Substitutions in a minibinder against a Nocardia terpenica polyketide cyclase

Target, the cyclase or possibly one domain of it: MTERHRFLAASTATVVATRGNVWALWADVNGWTSWNTGIKASRLHGNFKQGSTFDLTLQGGLTAVGTIVEVSQGEGFTDETPTPFGVVRNDHRMAVFGDLVIVTHRVAADIDTAVAAEFGTGIWPGMQTGLYDSLAELVDLAGD

Starting binder, 64 residues: MFEIIEEIFVELVKLLRRIVRRRLKAYLRYDEDDDGDVTITITVRFTDDDGDTENITIIIKFKR

Modelled complex:
Amino acid sequence: MTERHRFLAASTATVVATRGNVWALWADVNGWTSWNTGIKASRLHGNFKQGSTFDLTLQGGLTAVGTIVEVSQGEGFTDETPTPFGVVRNDHRMAVFGDLVIVTHRVAADIDTAVAAEFGTGIWPGMQTGLYDSLAELVDLAGD
Amino acid sequence: MFEIIEEIFVELVKLLRRIVRRRLKAYLRYDEDDDGDVTITITVRFTDDDGDTENITIIIKFKR
């Protein structure tokens, strides 16, 4: 049984936008490179729904296959990607208050204990920065 | 914990929008490492009519 250490980061941004604009950017997996600074390429297999897989090439060159594990239409979705060092789960949620859309991205990386120290110093800081920068780009694209 | 911080952040943004007559963008950043160290960063950027920007950043760190 593999023990894992969890690394968590989250970011929330507010934007004057329509819900549909944010949703369109999330659901267009093939277009994620327009806002997700941590990925070099992405391609969805089939439709944007629970159970569908997608190919990723990360900025470091690592390739992976993620799975959409949960979709709440128009509100959020979660994906999960196994990697050689553990499992990375990305949550995406939005809520509406008047003309504001509040958009949250959250990453939970459950990393094998044997490599957690190296991950935490070598990879995790870039993932944190990528999470923050990607959300900022997303809301700039979605905004009115 | 993040959910509570997010709610406070959203209420702060709503308040600032009512008080400040400039366009604003706000960002909340939350991270927690494996030692239980939590960092919360709130950045609010105000843009005036001339396009000049000002930033306020609040950083809160604690051990969970």

The site centred on a target strand running from H5 to V16, together with strand residues F97, L100, I102, T104 and R106, loop residue D99, and helical residues including Q128, Y132 and D140. The binder laid its first helix across the target's sheet and paired its first strand with the target's through backbone hydrogen bonds. Nothing here was measured: every structure and every effect on binding is a prediction.

Each variant was made from the baseline, the best design up to that point. Substituted residues belong to the binder, and their contact partners to the target.

Variant 1. V10I was combined with R21P. In the helix, V10 had packed on I102, while R21, in a loop, had made no lasting target contact. The predicted effect on affinity was beneficial, and the pair entered the baseline. I10 reached F97 as well as I102, and P21 stayed clear of the target. The extra methyl group may have filled out a hydrophobic patch, or proline may have stiffened the loop; their contributions were not separated.

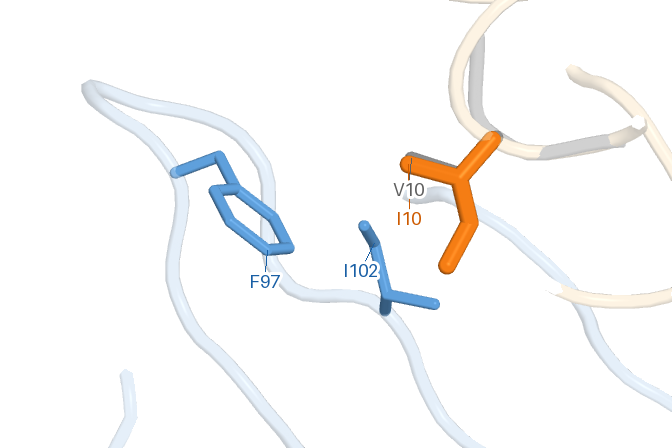
V10I beside F97 and I102, with the old side chain gray, the new one orange and target residues blue. These views use one predicted model apiece and draw its polar contacts as dashes; the text counts only contacts that most of the models share.

Variant 2. L28I altered a strand residue that had packed on T12 and hydrogen-bonded through its backbone to S11 and T12. Against the baseline, it was predicted to lose heavily on binding. No reliable bound structure emerged. Isoleucine is the same size as leucine but branches nearer the backbone, so this position probably depended on shape as well as hydrophobicity.

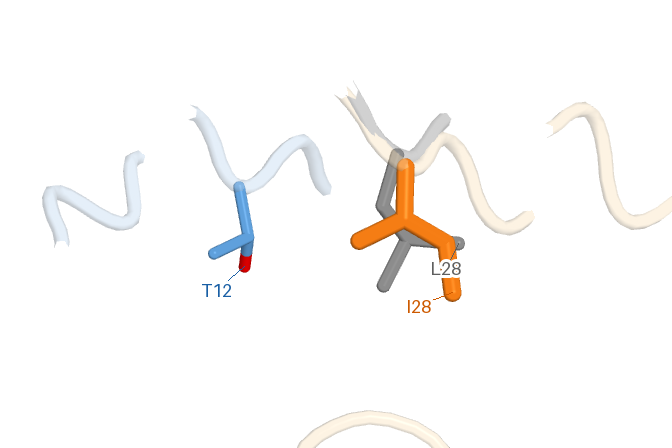
L28I beside target T12.

Variant 3. E6K came with Y27N. Helix residue E6 had packed on T12 and hydrogen-bonded to T12 and T104; strand residue Y27 had rested on A13 and A136. This form of the binder was expected to grip less tightly. K6 kept only the packing and N27 merely grazed T12 and A13, although binder D31 gained a hydrogen bond to Q128. The new positive charge, the missing ring or both could have been responsible.

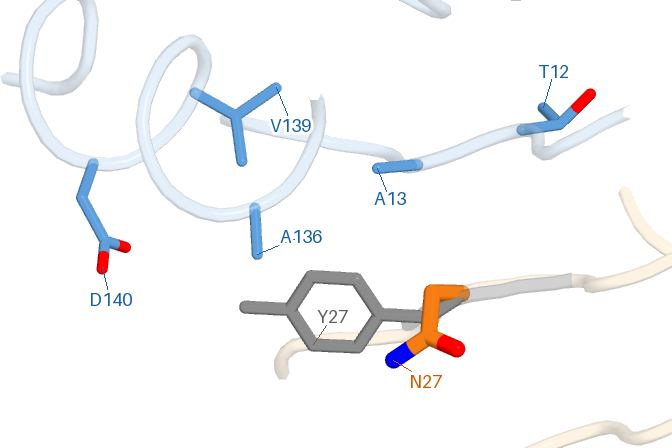
Y27N among target T12, A13, A136, V139 and D140.

Variant 4. D31Q replaced a strand aspartate that had packed on A9 and hydrogen-bonded to Y132. In the modelling, the binder performed about like the baseline, which was retained. Q31 kept the bond to Y132 but left A9, and binder E3 formed a salt bridge with R106. The negative charge at position 31 appeared dispensable.

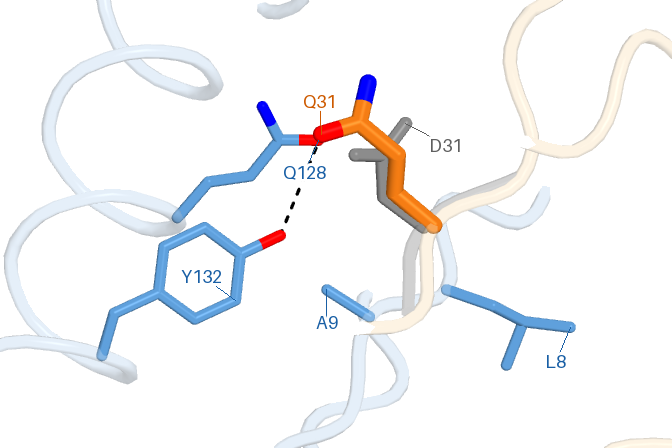
D31Q with target L8, A9, Q128 and Y132.

Variant 5. F9Y and R17E both changed the helix. F9 had packed on T12 and T14, and R17 had formed a salt bridge with D99 while lying against L100. With both in the sequence, computed affinity was lower. Y9 stayed on T12 and hydrogen-bonded to T14; E17 kept L100 but lost the salt bridge. Elsewhere, binder K25 reached V15 and D31 bonded to Q128, while E6 lost its packing on T12 and A26 a backbone bond to T14. Placing an acid near D99 plausibly hurt, but so might adding a hydroxyl beside the paired strands.

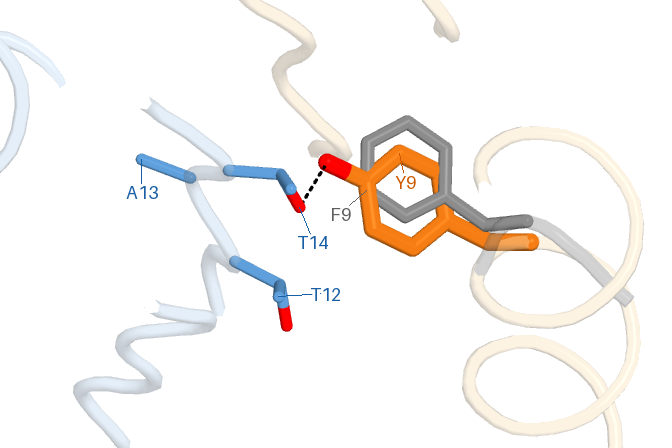
F9Y beside target T12, A13 and T14.

Variant 6. K14V and K25T replaced a helix lysine that had packed on F97 and a strand lysine salt-bridged to D140. Together they probably left the binder binding less tightly, according to the prediction. V14 only brushed L100, and T25 only brushed T14 and V139, while binder R45 took up a salt bridge with D140. Both replacements seemed too short to reach the original partners, though neither was tested alone.

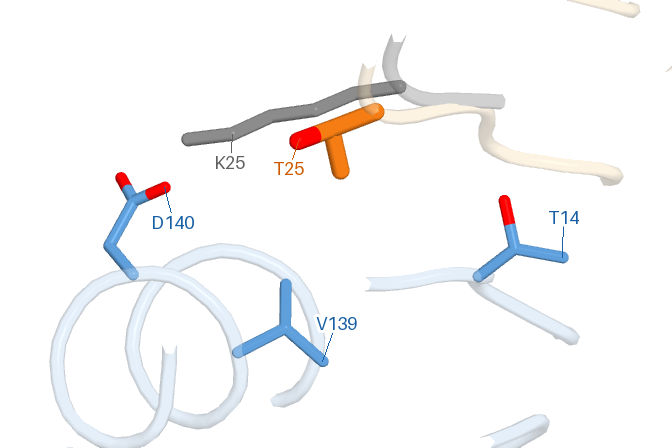
K25T with target T14, V139 and D140.

Variant 7. Y27P replaced the ring that had rested on A13 and A136. The predicted effect on affinity was severely detrimental. The complex could not be modelled with confidence. Proline lacks a backbone NH and fits poorly within a sheet, so it probably distorted the pairing strand as well as removing the ring.

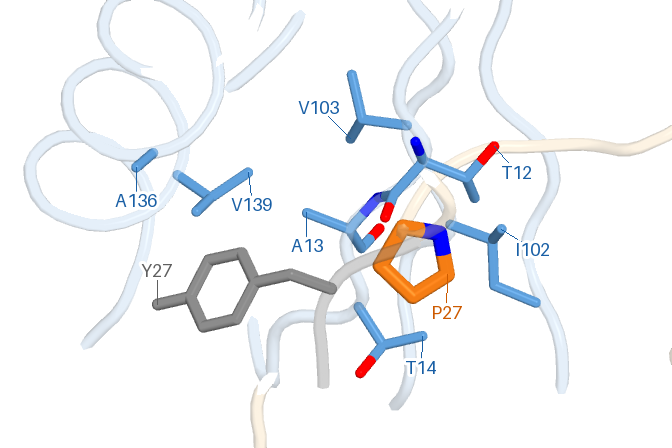
Y27P laid onto the baseline's pose, near target residues including A13, A136 and V139.

Variant 8. Y27F removed just the hydroxyl from that same tyrosine on A13 and A136. In the prediction it roughly tied with the baseline on binding, and it was not adopted. F27 kept both contacts and added V139. The ring, lying against nonpolar side chains, was apparently the useful part.

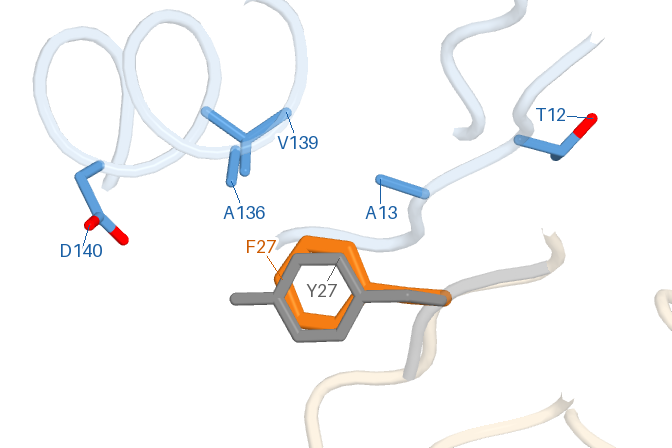
Y27F among target T12, A13, A136, V139 and D140.

Variant 9. E6K, now alone, replaced the glutamate that had packed on T12 and bonded to T12 and T104. The E6K form was predicted to grip the target less tightly. K6 still packed on T12 but made neither hydrogen bond. A positive charge may have been unwelcome on a face that already carried target R106. This substitution could therefore account for at least part of the loss in variant 3.

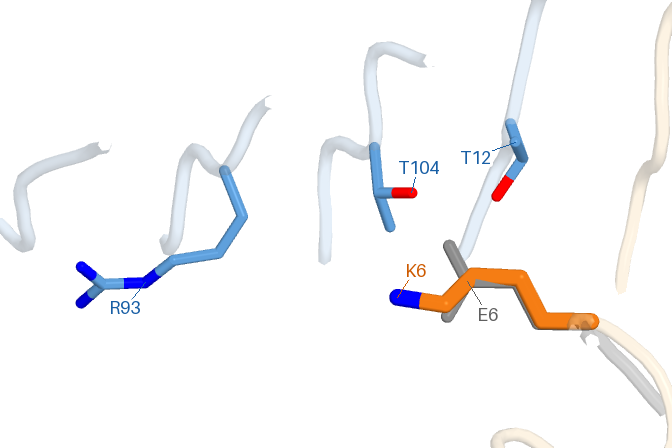
E6K with target T12, R93 and T104.

Variant 10. F9Y was paired with E32W. F9 had lain on T12 and T14, and strand residue E32 had bonded backbone to backbone with L8. As modelled, the binder fell far short of the baseline. There was no dependable pose to inspect. Either added bulk could have disturbed the strand pairing, and because F9Y had still allowed a pose in variant 5, it could not be blamed alone.

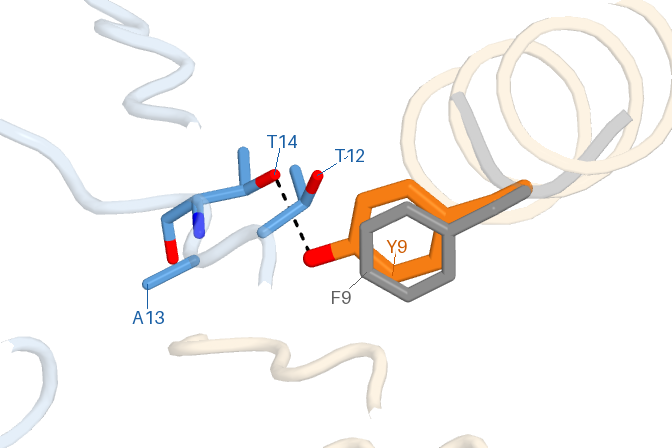
F9Y, one of the pair, near target T12, A13 and T14.

Variant 11. F9I put a branched aliphatic side chain in place of the ring on T12 and T14. Once it was in the sequence, expected affinity was much lower. The binder found no convincing placement. Hydrophobicity alone was evidently insufficient, perhaps because isoleucine could not cover both threonines as a flat ring did.

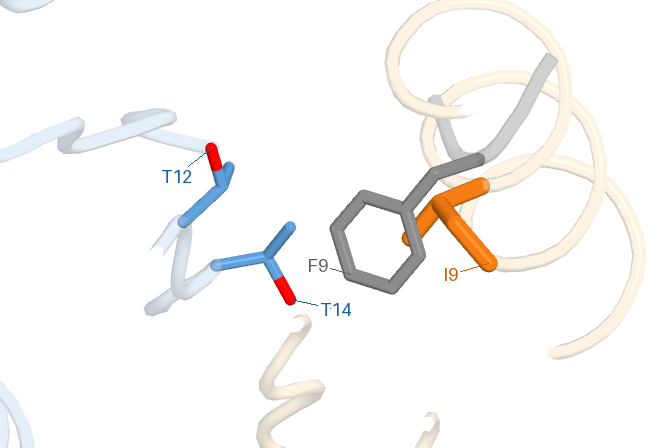
F9I beside target T12 and T14.

Variant 12. F9Q offered the same two threonines a flexible amide instead of the ring. It was predicted to leave the binder binding far less tightly. Again the bound arrangement was unresolved. Threonine carries a methyl group as well as a hydroxyl, and the results at position 9 suggested that this pair was better treated as a packing surface than as hydrogen-bond partners.

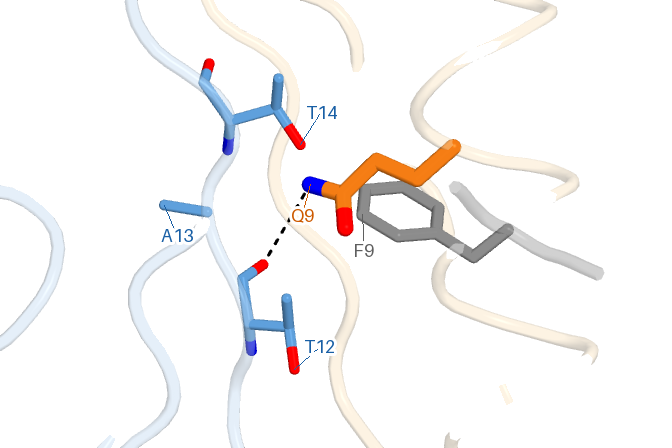
F9Q near target T12, A13 and T14.

Variant 13. E6L exchanged the glutamate bonded to T12 and T104 for a nonpolar residue. The computed effect on affinity was beneficial, and E6L joined the baseline. L6 packed on T12 without either hydrogen bond. Binder F2 gained packing on R106, E3 a salt bridge to R106 and D31 a hydrogen bond to Q128, while Y27 left A136 and L28 lost its backbone bond to S11. Lysine had given up the same bonds as leucine, so their loss was unlikely to explain variant 9. Leucine probably suited the spot by covering T12 without burying a charge.

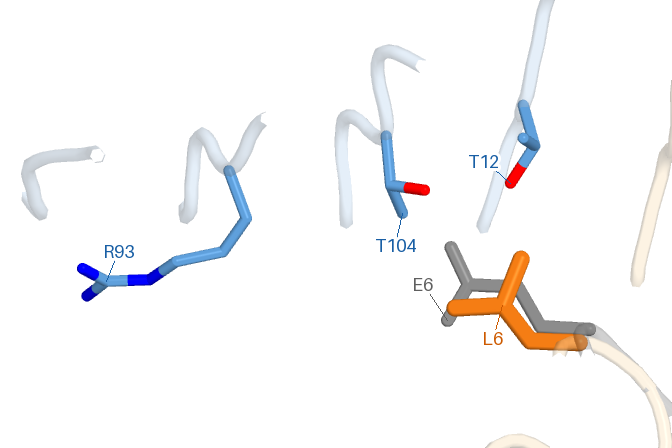
E6L with target T12, R93 and T104.

Variant 14. A26P and E32M changed both ends of the paired segment. A26 had made backbone hydrogen bonds with T14; E32 had paired with L8 and packed against it. Against the baseline, the variant was expected to lose by a wide margin. No trustworthy complex was obtained. Proline cannot donate a backbone hydrogen bond, making A26P the likelier cause, although E32M was not isolated.

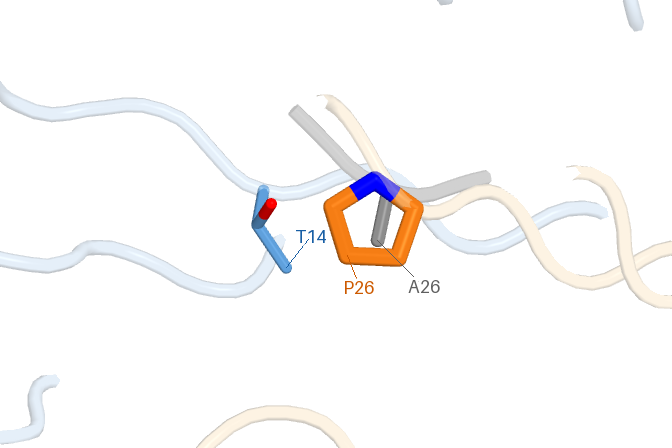
A26P beside target T14.

Variant 15. L28K came with D34E. L28 had paired with and packed on T12, and loop residue D34 had touched and hydrogen-bonded to H5. This form was predicted to grip far less tightly. Its position on the target was uncertain. A charge in place of the packed leucine was a plausible cause, but the longer acid might also have fitted poorly at H5.

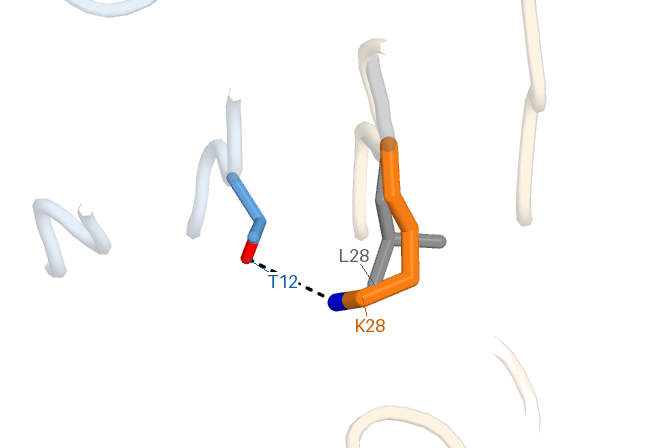
L28K beside target T12.

Variant 16. L28F placed an aromatic ring where leucine had packed on T12. The modelled binder greatly underperformed the baseline. It too lacked a credible pose. With isoleucine also disfavored, the space between the binder's helix and the paired strands seemed closely matched to leucine, though no contacts were available to confirm this.

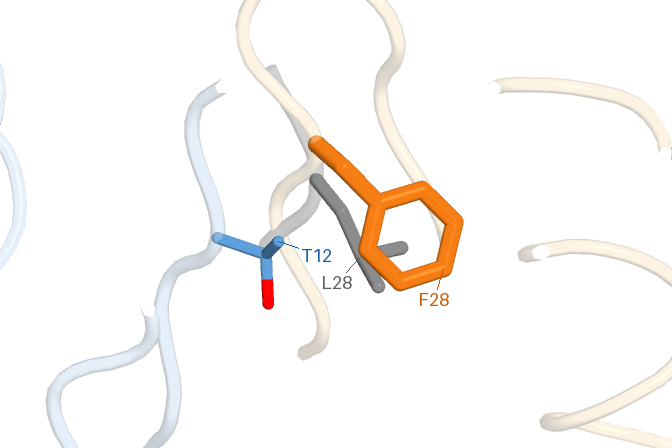
L28F beside target T12.

Variant 17. K14L was combined with D31M. K14 had packed on F97, and D31 had hydrogen-bonded to Q128 and Y132. With both in place, predicted affinity was higher, and the pair was kept. L14 held on to F97, and M31 packed on Q128 in place of the hydrogen bonds. Leucine may have supplied lysine's hydrocarbon contact without its charge, with more reach than valine, while methionine may have been easier to bury than aspartate. Neither could be credited separately.

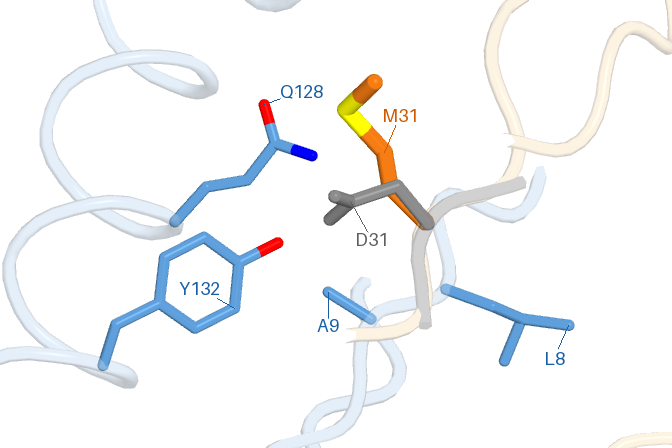
D31M with target L8, A9, Q128 and Y132.

Variant 17 was the best design overall. It carried E6L, V10I, K14L, R21P and D31M, had a confidently modelled interface, and was predicted to bind far better than the starting binder.

Final binder: MFEIILEIFIELVLLLRRIVPRRLKAYLRYMEDDDGDVTITITVRFTDDDGDTENITIIIKFKR

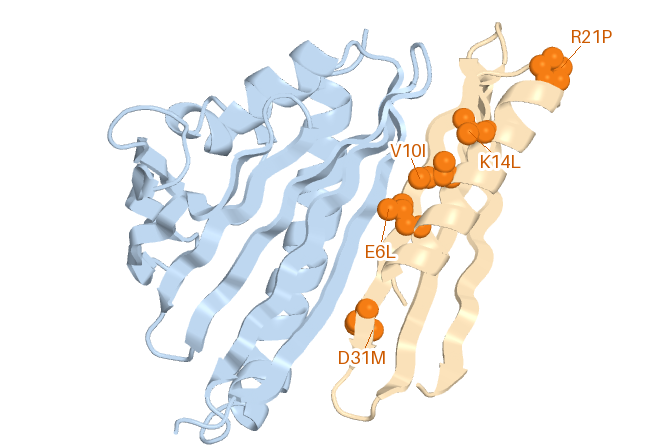
The final complex, with the target pale blue, the binder pale orange and the changed side chains as orange spheres.

For this target, the predictions favored an unbroken binder strand, with positions 26, 28, 30 and 32 pairing with target T14, T12, A10 and L8. Around target T12 and T14 they favored closely fitted nonpolar side chains: leucine at 6 and 28, and phenylalanine at 9. Tyrosine or phenylalanine served at 27. The best design also put isoleucine at 10 and leucine at 14 against F97, and methionine at 31 against Q128, though each arrived as part of a pair. At the margins it kept salt bridges from binder E3 to R106 and from R17 to D99. The predictions argued against proline in the pairing strand, lysine at 6, and reshaping 9 or 28, and less conclusively against an acid at 17 or short side chains at 14 and 25.